# Mutating a minibinder against a bacterial HipA N-terminal subdomain 1 domain-containing protein

Target sequence: MKTSGLFLSYNEDGSVILGYEDYGVDIFDGYDYEVNYRLDKSNFKLLCKCLNLTANERVEDLLIKKFGYNFDSIAFETFCKQHKIVYARYIHIG

Starting binder sequence: GIHLFTPPGMSMKAIQENIALAKAQVELTEKAVKEDPTDQYKRILRGFQSLLADLQKAERALQ

Predicted structure:
């Protein structure tokens, strides 16, 4: 199976950026489409709890399993809102 | 490139600027879905629509 466009970037303050990238999108003249969610330390911890993350699992694998290889960002946003997980979202085309 | 953000932490000016950009992207992507209704374009359209809705909610809360 090919790797999802999902990535996580861990910051020193414990906050996490969760991103998904669609490569080479025709309507954007071949530029990439990227949606990003920044979660502070406590909200990322809450996300992992709500995903039922265990010691032997990677959060990336649970996110792919639950939201798909193409990462259903709306389902993710809905999940976060339902569980009171706070994020800052940004979208980048470039 | 184009960068679009949602609250928290945005000024009213920043929110309004992002609303204008998001509306443009919704319009562009709506046309793309109408002409070629791929799952990718539909997912991107839903993303911009969600972002625009959140920005408009934030704008109302600050007015």

Every structure and binding outcome described here was computed, and none was measured.

## p.Phe48Pro

With p.Phe48Pro present, the binder's predicted hold on the target loosened sharply. Phe48, in the binder's second helix, had nestled among target Phe28, Tyr33, Ile91 and Ile93, whereas the variant could not be placed reliably. Proline removes the aromatic ring and tends to break helices, and either could have mattered. The starting design remained the current lead.

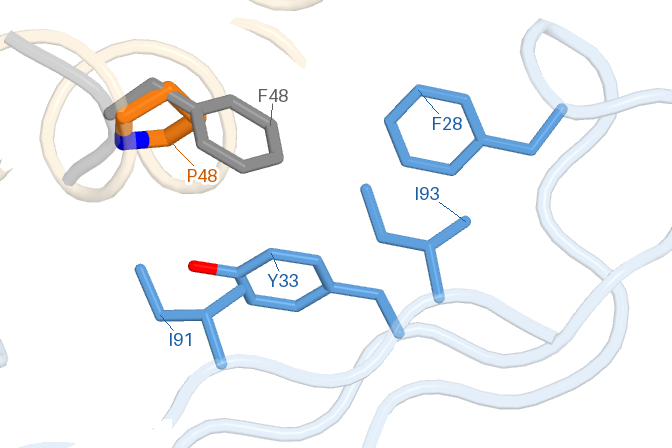
p.Phe48Pro near target Phe28, Tyr33, Ile91 and Ile93, with the old side chain gray, the new one orange and target residues blue. Dashes in these pictures mark polar contacts in a single prediction; the text counts only contacts that most of the models share.

## p.Arg43Gln/p.Gly47Ser

In this model, p.Arg43Gln/p.Gly47Ser appeared to leave the binder worse at binding. In the second helix, Gln43 gave up arginine's salt bridge to target Asp22 and its contact with Asn70, while binder Ser47 gained a hydrogen bond to target Tyr33. The losses may have outweighed the gain, but neither mutation was tested alone.

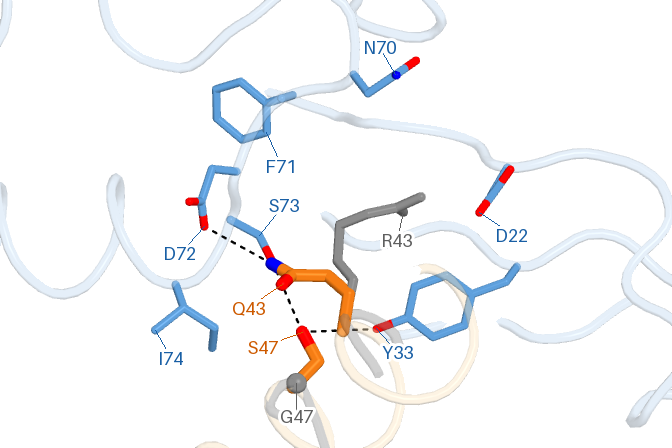
p.Arg43Gln/p.Gly47Ser with target Asp22, Tyr33, Asn70 and Ser73.

## p.Pro7Lys

When p.Pro7Lys was applied, predicted binding strengthened greatly. In the loop after the binder's strand, proline had only grazed target Tyr87; lysine rested against Ala88. Binder Thr6 and Leu51 also gained contact with target Arg89, although binder Phe48 left target Ile93. Removing proline's rigid ring may have let the strand settle better. This variant became the current lead.

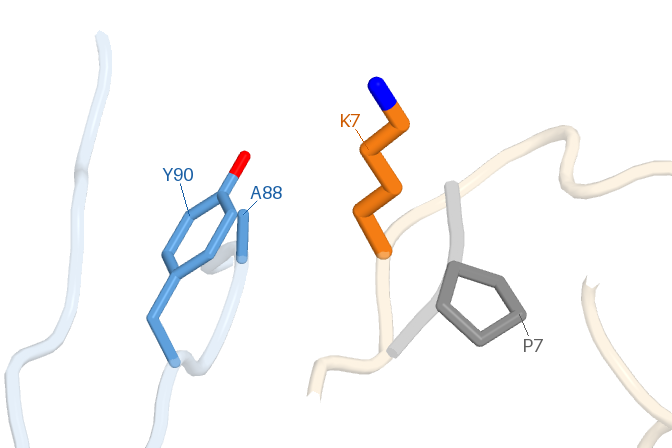
p.Pro7Lys beside target Ala88 and Tyr90.

## p.Gln40Lys/p.Leu51Gln

For predicted binding, p.Gln40Lys/p.Leu51Gln was highly detrimental. In the second helix, Lys40 lost glutamine's hydrogen bond to target Asp22 and its contact with Val25. Binder Gln51 still lay against target Arg89 and Ile91, but its polar amide probably suited the nonpolar parts of those side chains less well than leucine had.

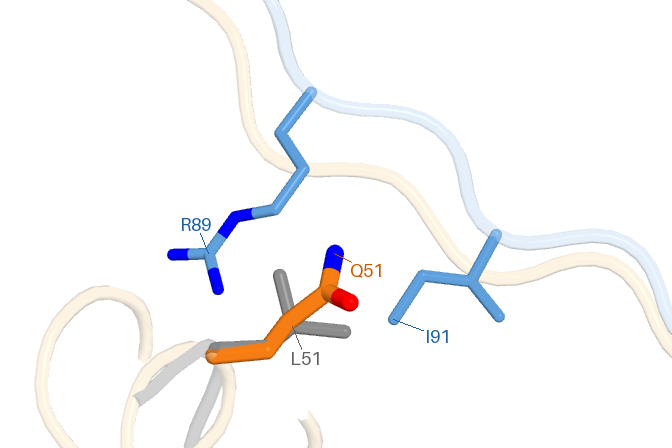
p.Leu51Gln with target Arg89 and Ile91.

## p.Ile2Tyr/p.Gln40Lys

With p.Ile2Tyr/p.Gln40Lys in place, the modelled grip loosened. On the binder's strand, Tyr2 kept its backbone pairing with target Ile93 and added a hydrogen bond to His92. Binder Lys40 traded the hydrogen bond to target Asp22 for one to the backbone of Tyr23. These contacts did not readily explain the decline.

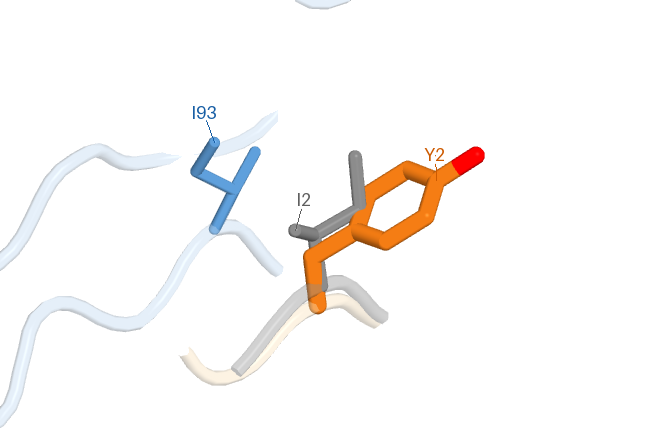
p.Ile2Tyr beside target Ile93.

## p.Gly1Tyr

In the model, p.Gly1Tyr made for a poorer binder. The N-terminal glycine had hardly engaged the target, while tyrosine reached target Tyr31 and formed a backbone hydrogen bond with Ile93. Why these added contacts came with a worse result was unclear.

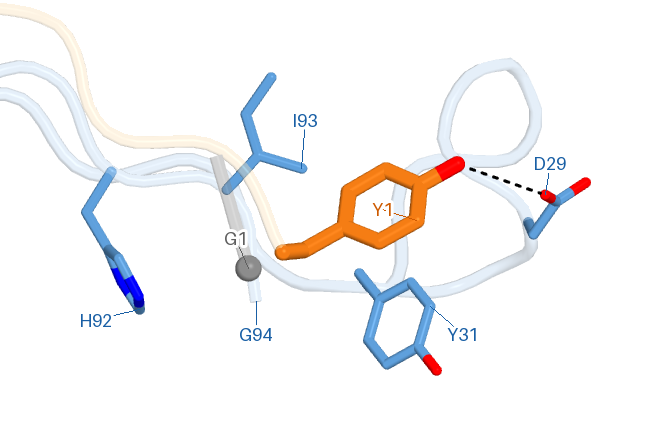
p.Gly1Tyr with target Tyr31, His92 and Ile93.

## p.Leu4Asp/p.Phe5Asn

When p.Leu4Asp/p.Phe5Asn was introduced, computed binding weakened severely. Binder His3 replaced residue 4 as the backbone partner of target Ile91, and the flanking backbone bonds to target Ile93 and Arg89 disappeared. The strand had apparently slipped out of register, plausibly because aspartate and asparagine are both poor strand formers.

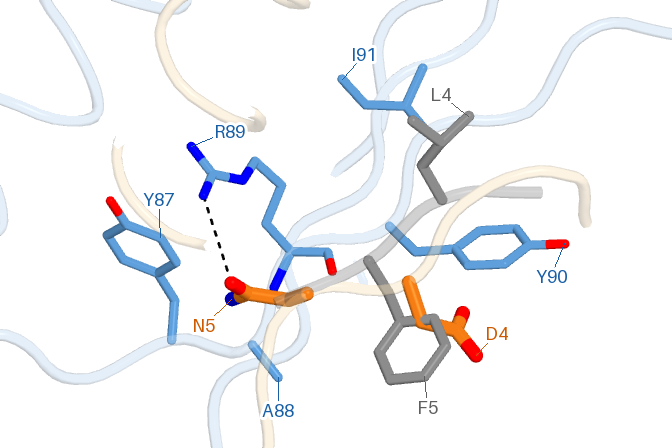
p.Leu4Asp/p.Phe5Asn along target Tyr87 to Ile91.

## p.Gln40Met/p.Gly47Asp

For binding, p.Gln40Met/p.Gly47Asp was predicted to be beneficial. In the second helix, Met40 stayed against target Asp22 and Val25 without glutamine's hydrogen bond. Where glycine had offered no side chain, binder Asp47 leaned on target Tyr33 and hydrogen-bonded to it and Ser73. Those bonds may have offset both repulsion from nearby target Glu77 and binder Phe48's lost contact with target Phe28. Both mutations entered the current lead.

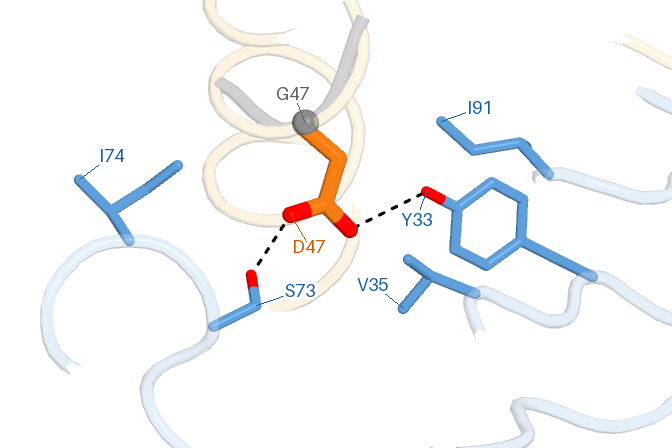
p.Gly47Asp among target Tyr33, Val35 and Ser73.

## p.Ile2Asn/p.Arg46Glu

With p.Ile2Asn/p.Arg46Glu present, the predicted hold was far weaker. Binder Ile2 had paired with target Ile93, and Arg46, in the second helix, had lain against target Ile74. No dependable bound arrangement emerged for the variant, so the cause remained uncertain.

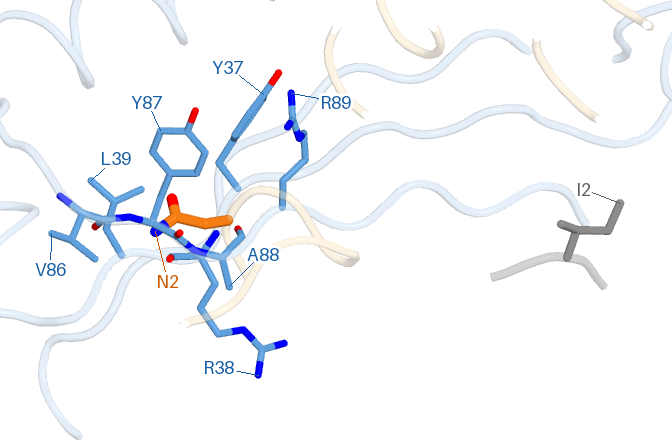
p.Ile2Asn, with the variant overlaid on the earlier design's pose, alongside target Tyr37 to Leu39 and Val86 to Arg89.

## p.Phe5Ile/p.Asp54Glu

In this model, p.Phe5Ile/p.Asp54Glu appeared to impair binding. The strand's Ile5 still met target Tyr90. In the second helix, Asp54 had formed salt bridges with target Lys81 and Arg89, but glutamate kept only the one to Lys81. Its extra length may have fitted poorly, though losing the ring at position 5 could also have contributed.

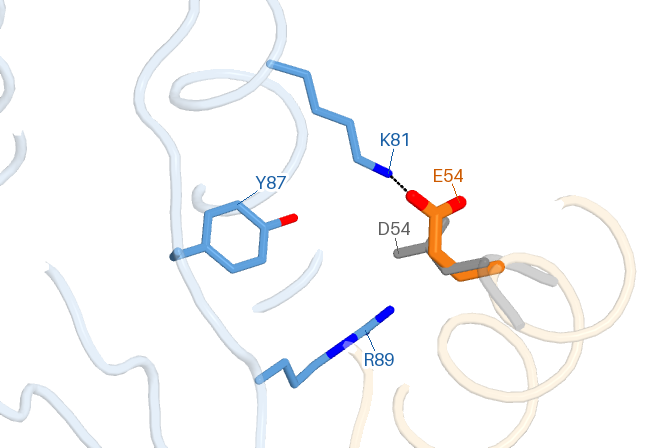
p.Asp54Glu with target Lys81, Tyr87 and Arg89.

## p.Thr6Ile/p.Ala14Asp

When p.Thr6Ile/p.Ala14Asp was applied, predicted binding persisted essentially unchanged. Binder Ile6, beta-branched like threonine and similarly suited to a strand, preserved the backbone bond and packing with target Arg89. Position 14, in the first helix, had no lasting target contact before or after. The current lead was retained.

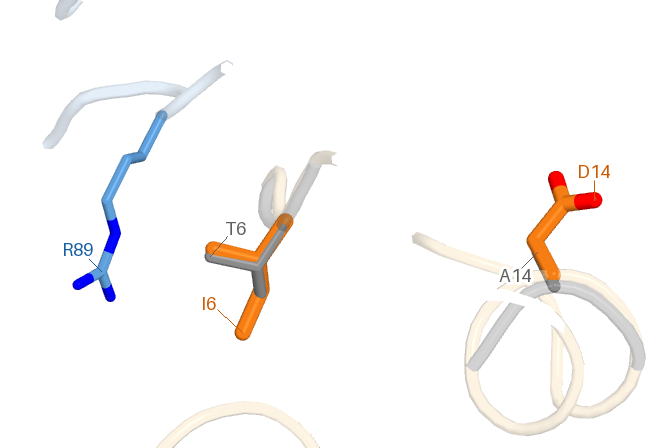
p.Thr6Ile/p.Ala14Asp with target Arg89.

## p.Asp47Asn

For modelled binding, p.Asp47Asn was about neutral. Asparagine kept the hydrogen bonds to target Tyr33 and Ser73, added one to Tyr20 and removed the like charge near Glu77. However, it no longer leaned on Tyr33, and binder Arg46 left target Ile74. Hydrogen bonding thus seemed more important here than charge. The current lead kept Asp47.

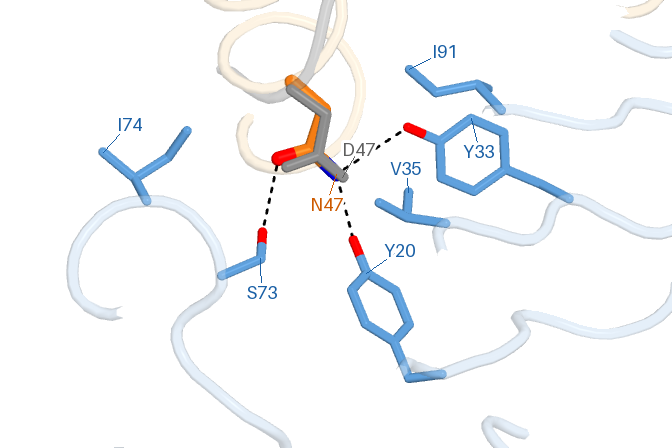
p.Asp47Asn among target Tyr20, Tyr33 and Ser73.

## p.Ile2Thr/p.Phe48Gln

With p.Ile2Thr/p.Phe48Gln in place, the computed hold slackened greatly. Binder Thr2 maintained the contacts with target Ile93, but binder Gln48 lost the ring's close fit against target Tyr33 and Ile91. Lost hydrophobic packing was the likelier cause, although the mutations were not separated.

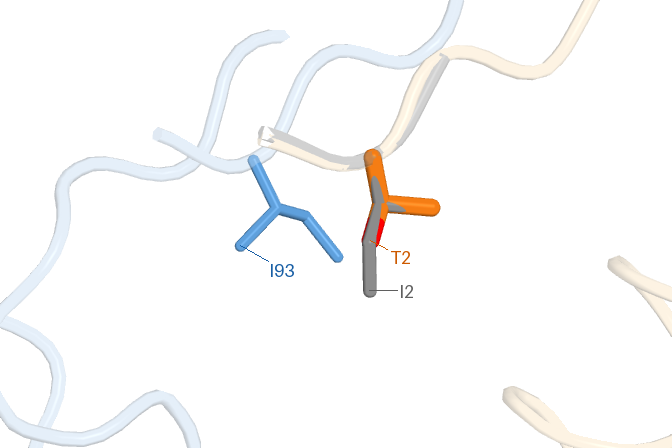
p.Ile2Thr beside target Ile93.

## p.Gly1Asp/p.Leu4Trp

In the model, p.Gly1Asp/p.Leu4Trp left the design worse at binding. Binder Asp1 only brushed the target, while Trp4 kept its backbone bond and pressed against target Ile91 and Ile93. Meanwhile, binder Ile2 and Leu28 lost their packing with target Ile93 and Phe28, respectively, suggesting that the bulky indole displaced its neighbors.

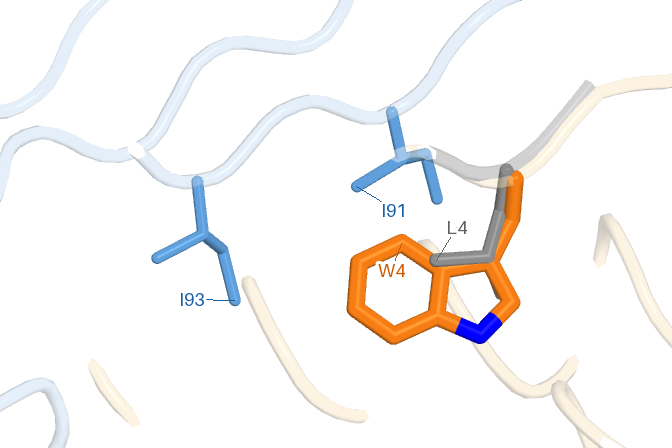
p.Leu4Trp with target Ile91 and Ile93.

## p.Gln25Lys/p.Arg43Gln

When p.Gln25Lys/p.Arg43Gln was introduced, predicted binding strengthened. In the first helix, Lys25 lay against target Ile93, which glutamine had only skimmed. Binder Gln43 exchanged contacts with target Tyr20 and Asp22 for a hydrogen bond to Ser73. Binder Met40, Asp47 and Phe48 also gained contact with target Met1, Val35 and Phe28, respectively. This variant became the current lead.

The same p.Arg43Gln had accompanied a decline when paired with p.Gly47Ser. Either its value depended on its surroundings or Lys25 supplied the gain here.

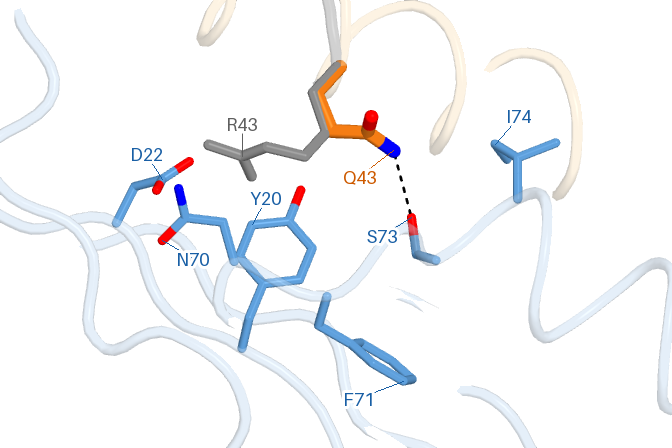
p.Arg43Gln with target Tyr20, Asp22 and Ser73.

## p.Leu4Lys

For predicted binding, p.Leu4Lys was strongly detrimental. Binder Leu4 had paired with the backbone of target Ile91, and the variant had no trustworthy placement. A charge may have been poorly tolerated beside this hydrophobic part of the target.

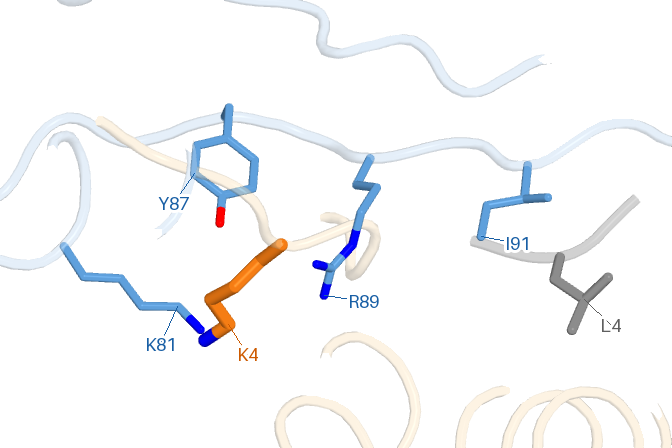
p.Leu4Lys, with the variant overlaid on the earlier design's pose, alongside target Lys81, Tyr87, Arg89 and Ile91.

## p.Leu4Phe/p.Leu51Val

With p.Leu4Phe/p.Leu51Val present, the expected hold loosened dramatically. Binder Phe4 kept its backbone bond and added packing with target Ile91, but the shorter Val51 no longer reached that residue. Contacts with target Met1 and Val35 also vanished. A larger residue on the strand apparently could not compensate for a smaller one on the helix, and may itself have hurt.

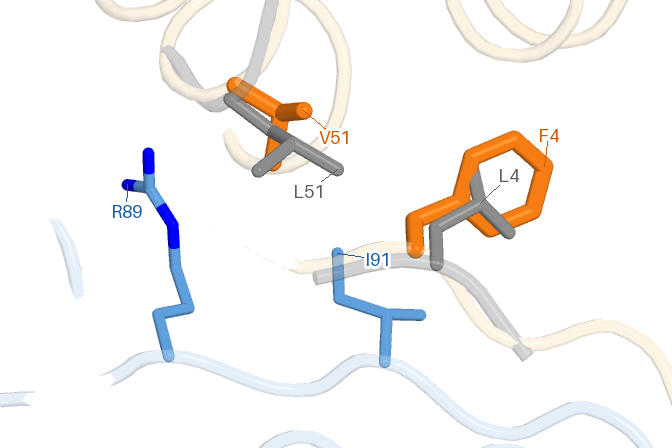
p.Leu4Phe/p.Leu51Val with target Arg89 and Ile91.

## p.Phe48Val

In this model, p.Phe48Val left the binder far worse at binding. Phenylalanine had spanned target Phe28, Tyr33 and Ile91, whereas valine scarcely reached Ile91. This single mutation suggested that the site needed size as well as hydrophobicity.

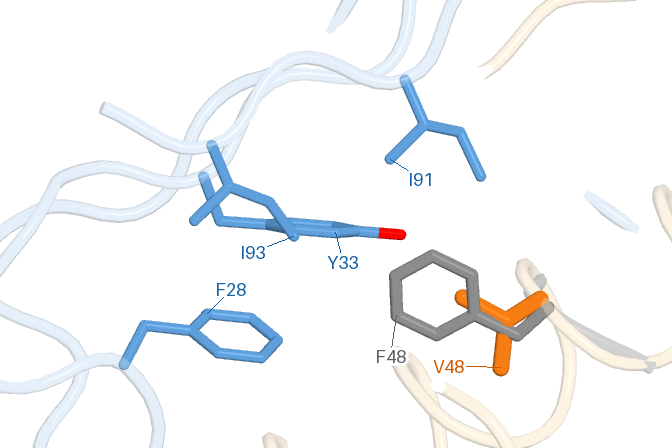
p.Phe48Val among target Phe28, Tyr33, Ile91 and Ile93.

## p.Phe5Glu

When p.Phe5Glu was applied, computed binding stayed about level. Glutamate still rested on target Tyr90, although binder Thr6 lost its packing with target Arg89. An aromatic ring therefore seemed dispensable at this strand position. The mutation was not carried forward.

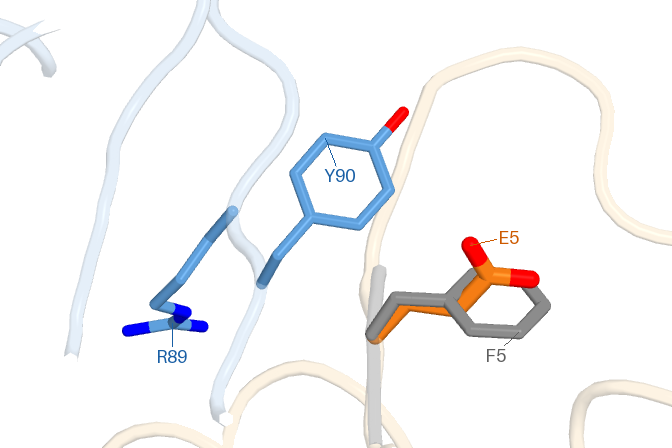
p.Phe5Glu beside target Arg89 and Tyr90.

## The final design

The best design carried p.Pro7Lys/p.Gln25Lys/p.Gln40Met/p.Arg43Gln/p.Gly47Asp. It was predicted to bind far better than the start, with a confidently modelled interface.

Final binder sequence: GIHLFTKPGMSMKAIQENIALAKAKVELTEKAVKEDPTDMYKQILRDFQSLLADLQKAERALQ

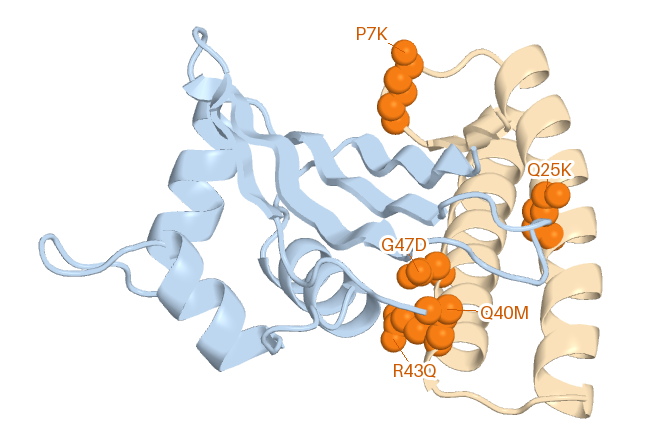
The final complex, with the target pale blue, the binder pale orange and side chains that differ from the start as orange spheres.

## What this target wants from a binder

The predictions favored a strand whose positions 2, 4 and 6 paired in register with target Ile93, Ile91 and Arg89, followed by lysine rather than proline at 7. Every variant replacing binder Ile2 or Leu4 fared worse, though usually with a second mutation present. Positions 5 and 6 tolerated some change.

On the second helix, they favored a large aromatic residue at 48 against target Phe28, Tyr33 and Ile91, and aspartate or asparagine at 47 to hydrogen-bond with target Tyr33 and Ser73. Support for binder Leu51 against target Ile91, and for binder Asp54 bridging target Lys81 and Arg89, came only from paired mutations, as did support for binder Lys25, Met40 and Gln43.

The predictions argued against proline, small or polar residues at binder position 48, charge at 4 and tyrosine at 1, and less directly against extra bulk at 4 or lysine at 40.